# Tuning a minibinder against a MalT-like TPR protein

The target is a MalT-like TPR region domain-containing protein from Lentisphaerota.

Target sequence: MNKAIAVSALGDSRGAVALYGKAIVIRERLVNIEGRSELAGKLAWVKAYRAIAMIQLGETEKGKREALNTISILRSEIKRTGRSDLTTVLKWLESQIDNKL

Starting binder sequence: SKKEKAEVKKKAKELEKAFKKGKYPFAEALAEYFENADKMKPENFDDAIDDIVDNAPQGDKKAQQKFLARLEKKYLGI

Backbone model:
């Protein structure tokens, strides 16, 4: 199953928001405190998934704000690092915002 | 620790029972599962998230039950 449908595969936006929130805490620690910069793409993916799950839950403005914040961070990091894995997340998230908002 | 592992195992079984009775949607059951597994090594939890994203079954409760049991065995050793 590809990552584009992970939120719908779970079938419950509230549970998805909670699950992804816990994942963000852990991945932020690994990336920002423990220096695991190779996980930055995984961190961006889970932030993107949570933002979309928030929109599906009906927290549209909060989810949109989180998505736009994630996009802003991704653009900055792509400019700084040139990482193609971040570009993939950015394009996916932008497409979701265009289609769902 | 053995005490922590036993407590996680007990809560995992309670959660699985509640899911089978239909008390929880699949994602909520997963979220409750990972709240009780806060004591996992971070890399195991991170790997479990990847597994869920890549492999979680859609709309098939029996497949979802098997998937939850597989996560318990693989990441909690239950």
């Amino acid at each position: 199953m590809n990552k584009a449908i992970a939120v719908s595969a779970l079938g419950d936006s509230r549970g998805a928001v909670a699950l992804y929130g816990k994942a963000i805490v852990i991945r932020e620690r690994l990336v920002n405190i423990e220096g695991r910069s190779e996980l930055a793409g995984k961190l961006a993916w889970v932030k993107a998934y949570r933002a979309i799950a928030m929109i599906q839950l009906g927290e549209t403005e909060k989810g949109k704000r989180e998505a736009l914040n994630t996009i802003s961070i991704l653009r900055s990091e792509i400019k700084r690092t040139g990482r193609s894995d971040l570009t993939t997340v950015l394009k996916w998230l932008e497409s979701q915002i265009d289609n769902k908002l | 620790s053995k005490k922590e592992k036993a407590e996680v195992k007990k809560k995992a079984k309670e959660l699985e029972k509640a899911f089978k009775k239909g008390k929880y949607p699949f994602a909520e059951a997963l979220a409750e599962y990972f709240e009780n597994a806060d004591k996992m090594k971070p890399e195991n939890f991170d790997d479990a998230i990847d597994d869920i994203v890549d492999n979680a079954p859609q709309g098939d409760k029996k497949a979802q039950q098997k998937f939850l049991a597989r996560l318990e065995k693989k990441y909690l050793g239950i």

All structures and shifts in binding described here are computed predictions, not measurements.

## Candidate 1

The binder gets valine in place of Ala27, which rests against target Leu10, Asp12 and Gly15, and lysine in place of Gln58, a loop residue touching target Ala9. The pair is predicted to diminish binding, so the starting design remains the incumbent, the best so far. No reliable bound structure emerges. Valine's branch next to the backbone may suit this helix 2 site poorly, but either change could be responsible.

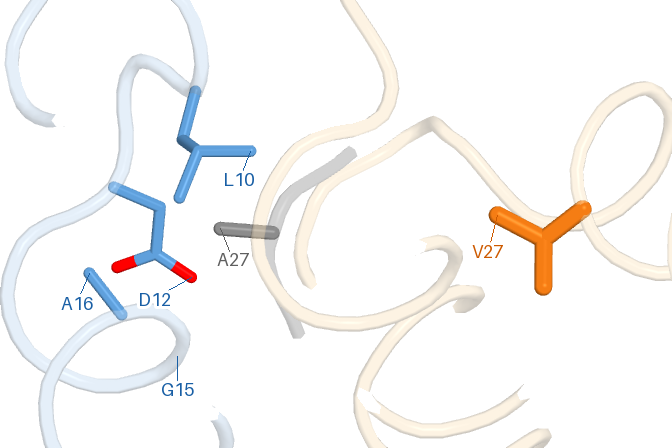
Valine (orange) in place of binder Ala27 (gray), overlaid on the incumbent's pose, with target Leu10, Asp12, Gly15 and Ala16 (blue). Throughout, dashed lines are the polar contacts of just the one model drawn; the description keeps to bonds found in a majority of the models.

## Candidate 2

In binder helix 3, valine in place of Ile49 shortens a side chain that meets target Leu19, Ala23 and Arg27. This is predicted to diminish binding, and isoleucine stays. The new contacts are uncertain, but losing even one carbon could loosen the hydrophobic packing.

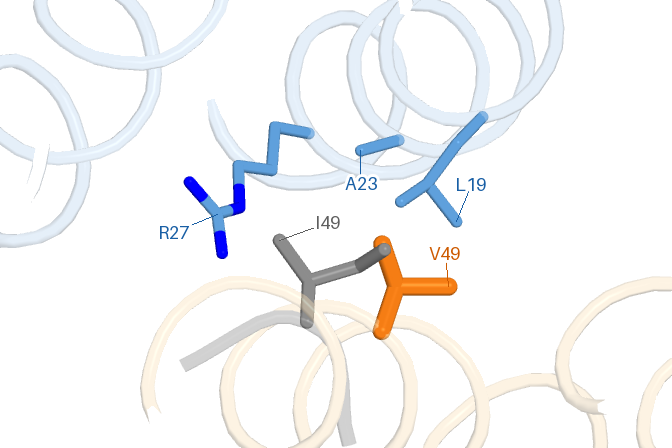
Valine in place of binder Ile49, with target Leu19, Ala23 and Arg27.

## Candidate 3

Tyrosine in place of Phe34 adds a hydroxyl to a ring in binder helix 2 that lies against target Leu19. The prediction is diminished binding, so the incumbent holds. The variant cannot be placed with confidence; a polar group may be costly to bury beside leucine.

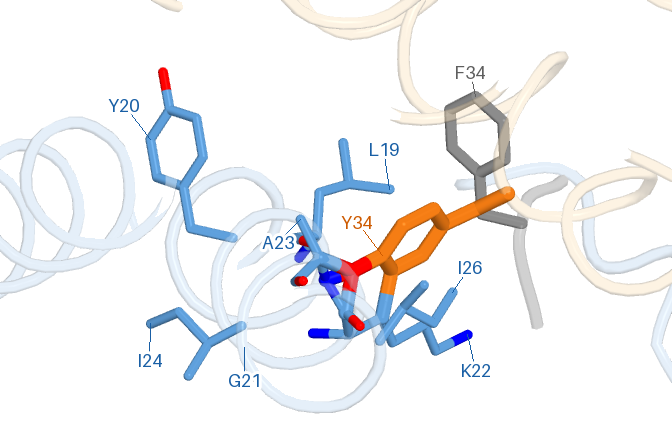
Tyrosine in place of binder Phe34, with target residues including Leu19, Lys22, Ala23 and Ile26.

## Candidate 4

This candidate has tryptophan in place of Gln58, the binder loop residue next to target Ala9. Predicted to diminish binding, the change is dropped. The bound arrangement is unresolved, though a rigid, bulky ring may fit badly where a slender polar chain sits.

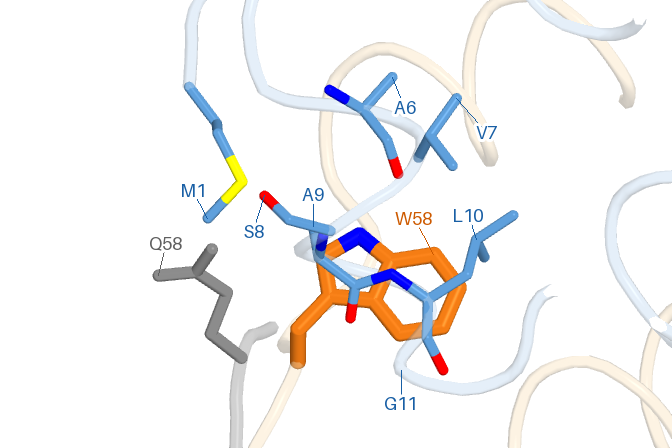
Tryptophan in place of binder Gln58, overlaid on the incumbent's pose near target Ser8, Ala9 and Leu10.

## Candidate 5

The binder takes glutamate in place of Asp46 and methionine in place of Gln58. Asp46, in helix 3, forms salt bridges with target Arg27 and Lys42, and also meets that arginine through packing and a backbone hydrogen bond. Gln58 touches target Ala9.

Together the changes are predicted to diminish binding, and neither is kept. No dependable complex results. Glutamate preserves the charge, so its extra reach might matter, but methionine could equally be the cause.

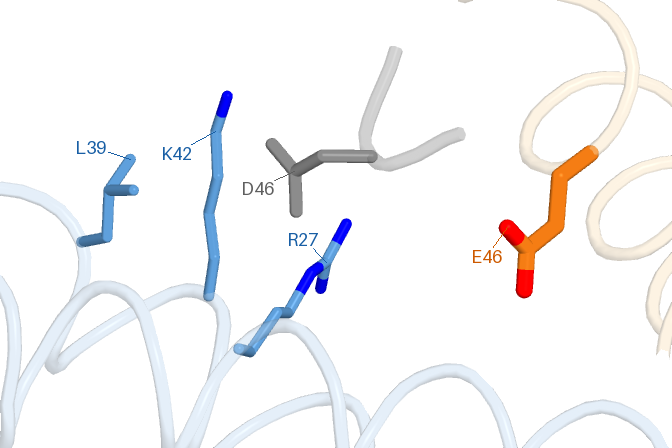
Glutamate in place of binder Asp46, overlaid on the incumbent's pose with target Arg27, Leu39 and Lys42.

## Candidate 6

Here the binder carries arginine in place of Glu28, whose negative charge lies close to that of target Asp12, and tyrosine in place of Ile49, which contacts target Leu19, Ala23 and Arg27. The incumbent stays, as the combination is predicted to diminish binding. Its contacts cannot be trusted. Arginine should relieve the repulsion, but a large polar ring at position 49 may outweigh any benefit.

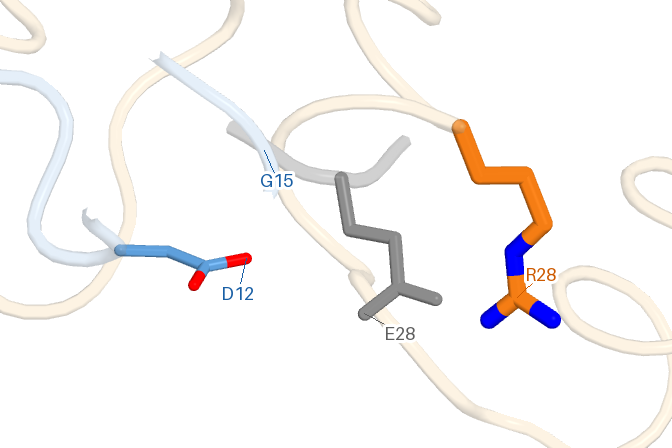
Arginine in place of binder Glu28, overlaid on the incumbent's pose with target Asp12 and Gly15.

## Candidate 7

Glutamine in place of Asp50 neutralizes an acid in binder helix 3 that pairs with target Arg27 and Lys42 and leans against the lysine. The change is predicted to diminish binding and is set aside. Although the new geometry is uncertain, an amide cannot form salt bridges, which is a plausible explanation.

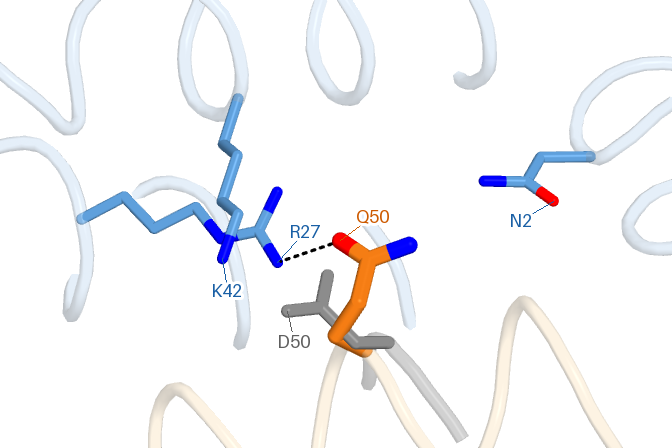
Glutamine in place of binder Asp50, with target Asn2, Arg27 and Lys42.

## Candidate 8

Lysine in place of Asp46 reverses the charge of the binder's other partner for target Arg27 and Lys42. Diminished binding is predicted, and aspartate is retained. No clear binding mode appears, probably because this positive patch now faces another positive charge.

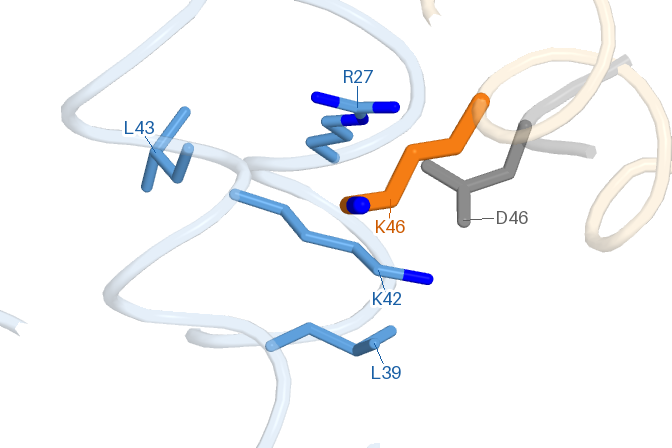
Lysine in place of binder Asp46, overlaid on the incumbent's pose with target Arg27, Leu39, Lys42 and Leu43.

## Candidate 9

A binder loop receives proline in place of Ala56, which grazes target Met1, Ala9 and Leu10, and methionine in place of Gln58, which contacts target Ala9. These changes are predicted to diminish binding, and both are discarded. The variant's placement is doubtful. Proline may restrict the loop, or glutamine's polar tip may be missed.

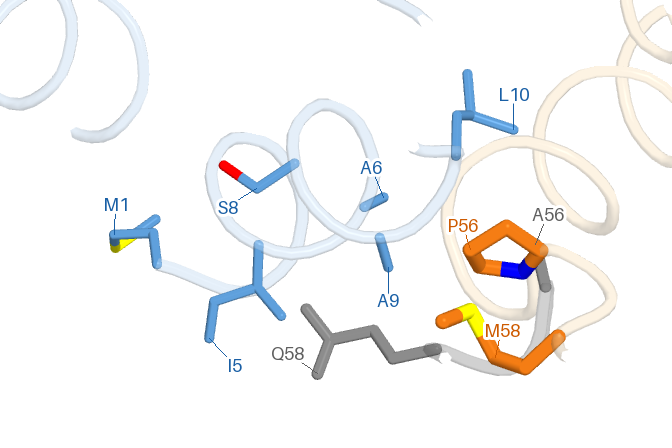
Proline and methionine in place of binder Ala56 and Gln58, near target Met1, Ser8, Ala9 and Leu10.

## Candidate 10

The binder changes are tryptophan in place of Ala27, beside target Leu10, Asp12 and Gly15, and isoleucine in place of Gln64, a helix 4 residue with no consistent target contact. They are predicted to diminish binding, leaving the incumbent unchanged. Without a trustworthy structure, crowding by tryptophan is only a guess, and isoleucine may contribute too.

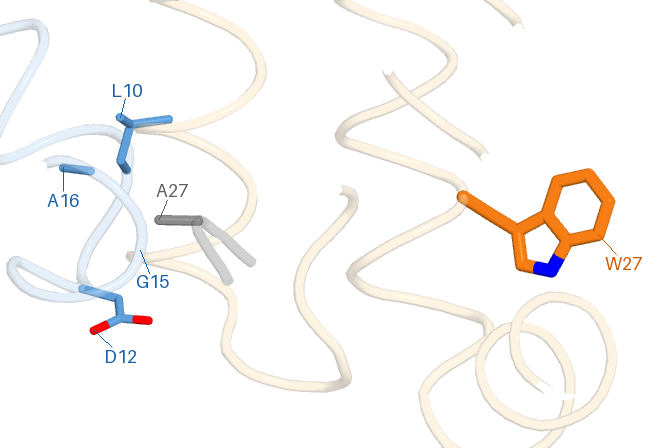
Tryptophan in place of binder Ala27, overlaid on the incumbent's pose with target Leu10, Asp12, Gly15 and Ala16.

## Candidate 11

Serine goes in place of Tyr24, in a binder loop, and valine in place of Ala48, in helix 3. Neither original residue steadily touches the target. The pair is predicted to diminish binding and is not carried forward. There is no reliable complex, and contacts do not explain the result; the binder's own fold might be disturbed.

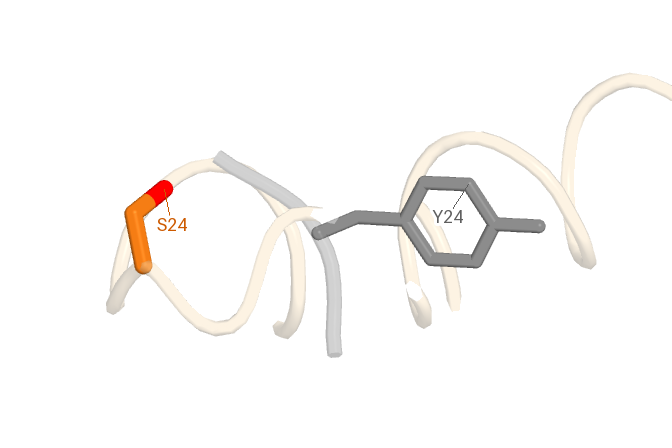
Serine in place of binder Tyr24, overlaid on the incumbent's pose, with no target residue close enough to draw.

## Candidate 12

Leucine in place of Asp38 removes a charge from binder helix 2, at a site that only brushes target Lys22. Because it is predicted to diminish binding, aspartate stays. Leucine's contacts are unknown. Charges attract over a distance, so the acid may help even without close packing.

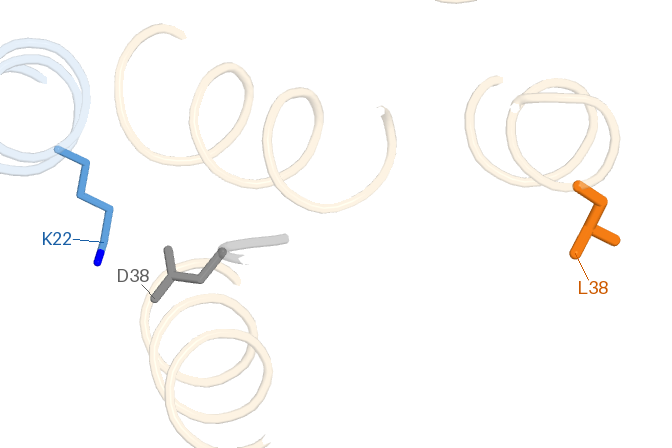
Leucine in place of binder Asp38, overlaid on the incumbent's pose with target Lys22.

## Candidate 13

The binder has aspartate in place of Phe26, a helix 2 residue skimming target Leu10, and glycine in place of Ala56, in light contact with target Met1, Ala9 and Leu10. The candidate is predicted to diminish binding, so the starting design is still the incumbent. No convincing complex forms in the prediction. A charge beside leucine or a floppier loop could each be costly.

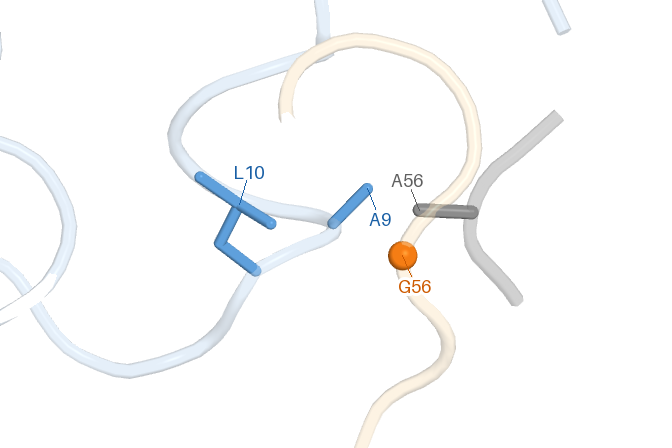
Glycine in place of binder Ala56, overlaid on the incumbent's pose with target Ala9 and Leu10.

## Candidate 14

Binder helix 2 takes phenylalanine in place of Tyr33, which has no lasting target contact, and methionine in place of Phe34, which lies on target Leu19. The pair is predicted to boost binding, and this candidate becomes the incumbent.

Met34 touches target Ala23 as well as Leu19, while Phe33 still lacks a steady partner. Elsewhere, binder Phe26 settles against target Leu10. Binder Ala27 loses target Asp12, binder Pro42 loses target Leu30, and binder Asp46 gives up its backbone hydrogen bond to target Arg27. Flexible methionine may follow the surface better than a ring, though the change at position 33 could also help.

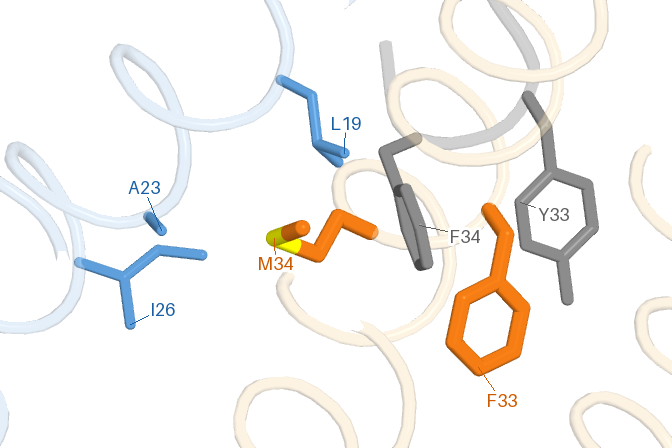
Phenylalanine and methionine in place of binder Tyr33 and Phe34, with target Leu19, Ala23 and Ile26.

## Candidate 15

Binder helix 3 gets leucine in place of Phe45, which contacts target Ile26, and leucine in place of Val53, which in the incumbent contacts target Tyr49. Both are carried forward, since together they are predicted to boost binding.

Leu45 keeps target Ile26, and Leu53 now meets target Tyr20 instead. Binder Phe26 and Ala27 let go of target Leu10, and binder Met34 of target Ala23. Leucine reaches farther than valine and favors helices more, which may help, but neither change is tested alone.

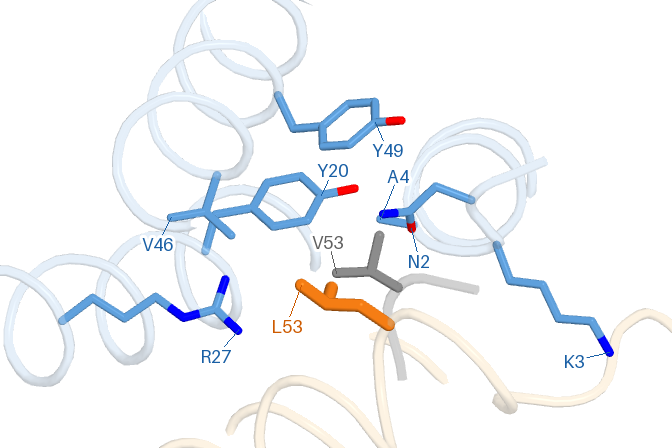
Leucine in place of binder Val53, with target residues including Lys3, Tyr20, Val46 and Tyr49.

## Candidate 16

Leucine in place of Ala27 enlarges a side chain in binder helix 2 that now touches only target Gly15. This single change is predicted to boost binding and joins the incumbent.

Leu27 covers target Asp12, Gly15 and Ala16. Binder Met34 regains target Ala23 and binder Asp38 reaches target Ile26, while binder Leu30 loses target Leu19. Small glycine and alanine residues probably leave a shallow hollow that leucine fills. Valine may branch too early and tryptophan be too broad, although both appear only with second changes in the starting design.

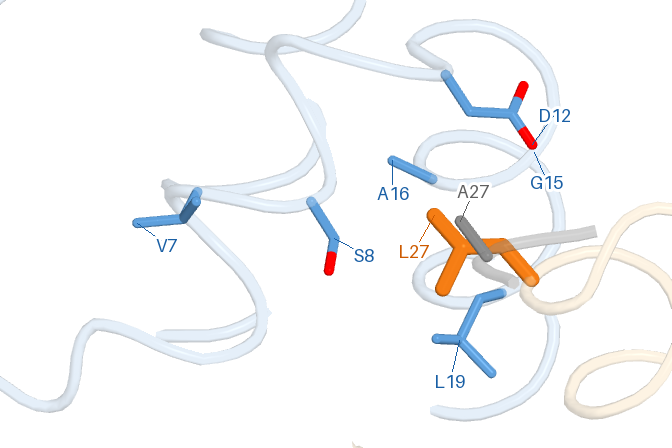
Leucine in place of binder Ala27, with target residues including Asp12, Gly15, Ala16 and Leu19.

## Candidate 17

The change is leucine in place of Met34, the binder residue now lying across target Leu19, Lys22 and Ala23. A boost in binding is predicted, making this the incumbent. Leu34 retains those neighbors and adds target Ile26. Its compact, forked side chain probably fits this patch more snugly, with less flexibility to surrender on binding.

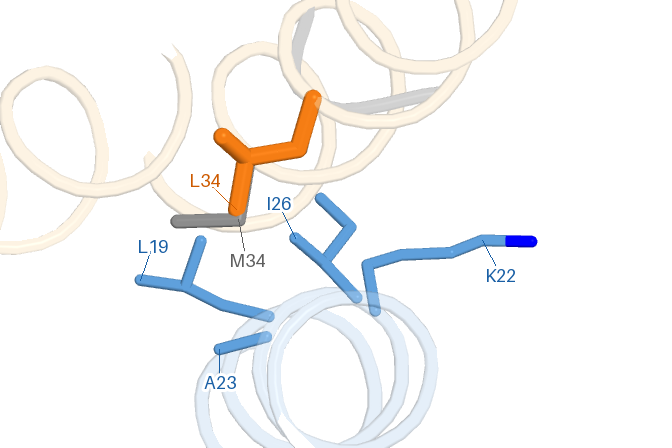
Leucine in place of binder Met34, with target Leu19, Lys22, Ala23 and Ile26.

## Candidate 18

The binder receives phenylalanine in place of Leu34, which contacts target Leu19, Lys22, Ala23 and Ile26, and isoleucine in place of Leu53, which contacts target Lys3 and Tyr20. The combination is predicted to diminish binding, so both leucines stay.

Phe34 loses target Ala23, and Ile53 loses target Tyr20. Binder Asp38 also parts from target Ile26, although binder Asp46 recovers its backbone hydrogen bond to target Arg27. Leucine's shape seems to suit both sites better, but the two effects cannot be separated.

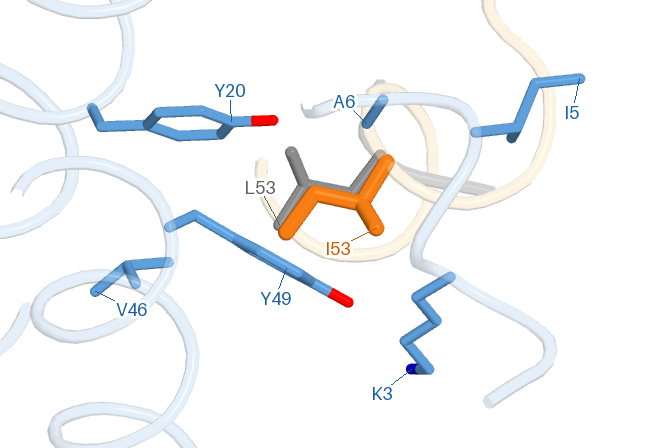
Isoleucine in place of binder Leu53, with target residues including Lys3, Tyr20, Val46 and Tyr49.

## What this target wants from a binder

Candidate 17 is the best overall, with a confidently modelled interface and far better predicted binding than the start. It carries Leu27, Phe33, Leu34, Leu45 and Leu53.

Final binder sequence: SKKEKAEVKKKAKELEKAFKKGKYPFLEALAEFLENADKMKPENLDDAIDDILDNAPQGDKKAQQKFLARLEKKYLGI

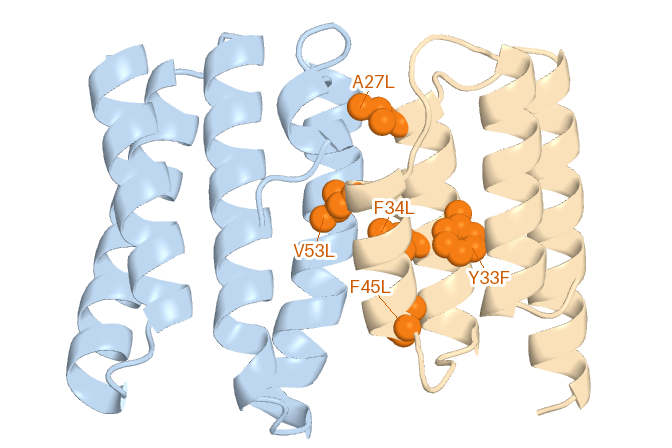
The final complex, with the target pale blue, the binder pale orange and side chains that differ from the start as orange spheres.

The predictions favor aliphatic side chains on binder helices 2 and 3, facing the target helix that runs through Gly15, Leu19, Ala23 and Ile26. The clearest support is for leucine at binder positions 27 and 34 and isoleucine at 49, each tested by a single change. Binder Leu45, on target Ile26, and Leu53, on target Lys3 and Tyr20, are favored as a pair. Binder Leu30, Ala31 and Ile52 complete the cover over target Leu19.

Around this core, the predictions favor acids opposite the target's positive charges. Binder Asp46 and Asp50 both pair with target Arg27 and Lys42. Further salt bridges join binder Asp50 and Asp54 to target Lys3, binder Glu35 to target Lys22, and binder Asp38 to target Arg29. Binder Gln58 hydrogen-bonds to target Ser8, and every candidate that replaces it is predicted to diminish binding.

In the binder, the predictions argue against losing the negative charge at 38, 46 or 50, shortening Ile49, or putting tyrosine at 34 or tryptophan at 58. More tentatively, because the changes come in pairs, they disfavor phenylalanine at 34, valine or tryptophan at 27, and valine or isoleucine at 53.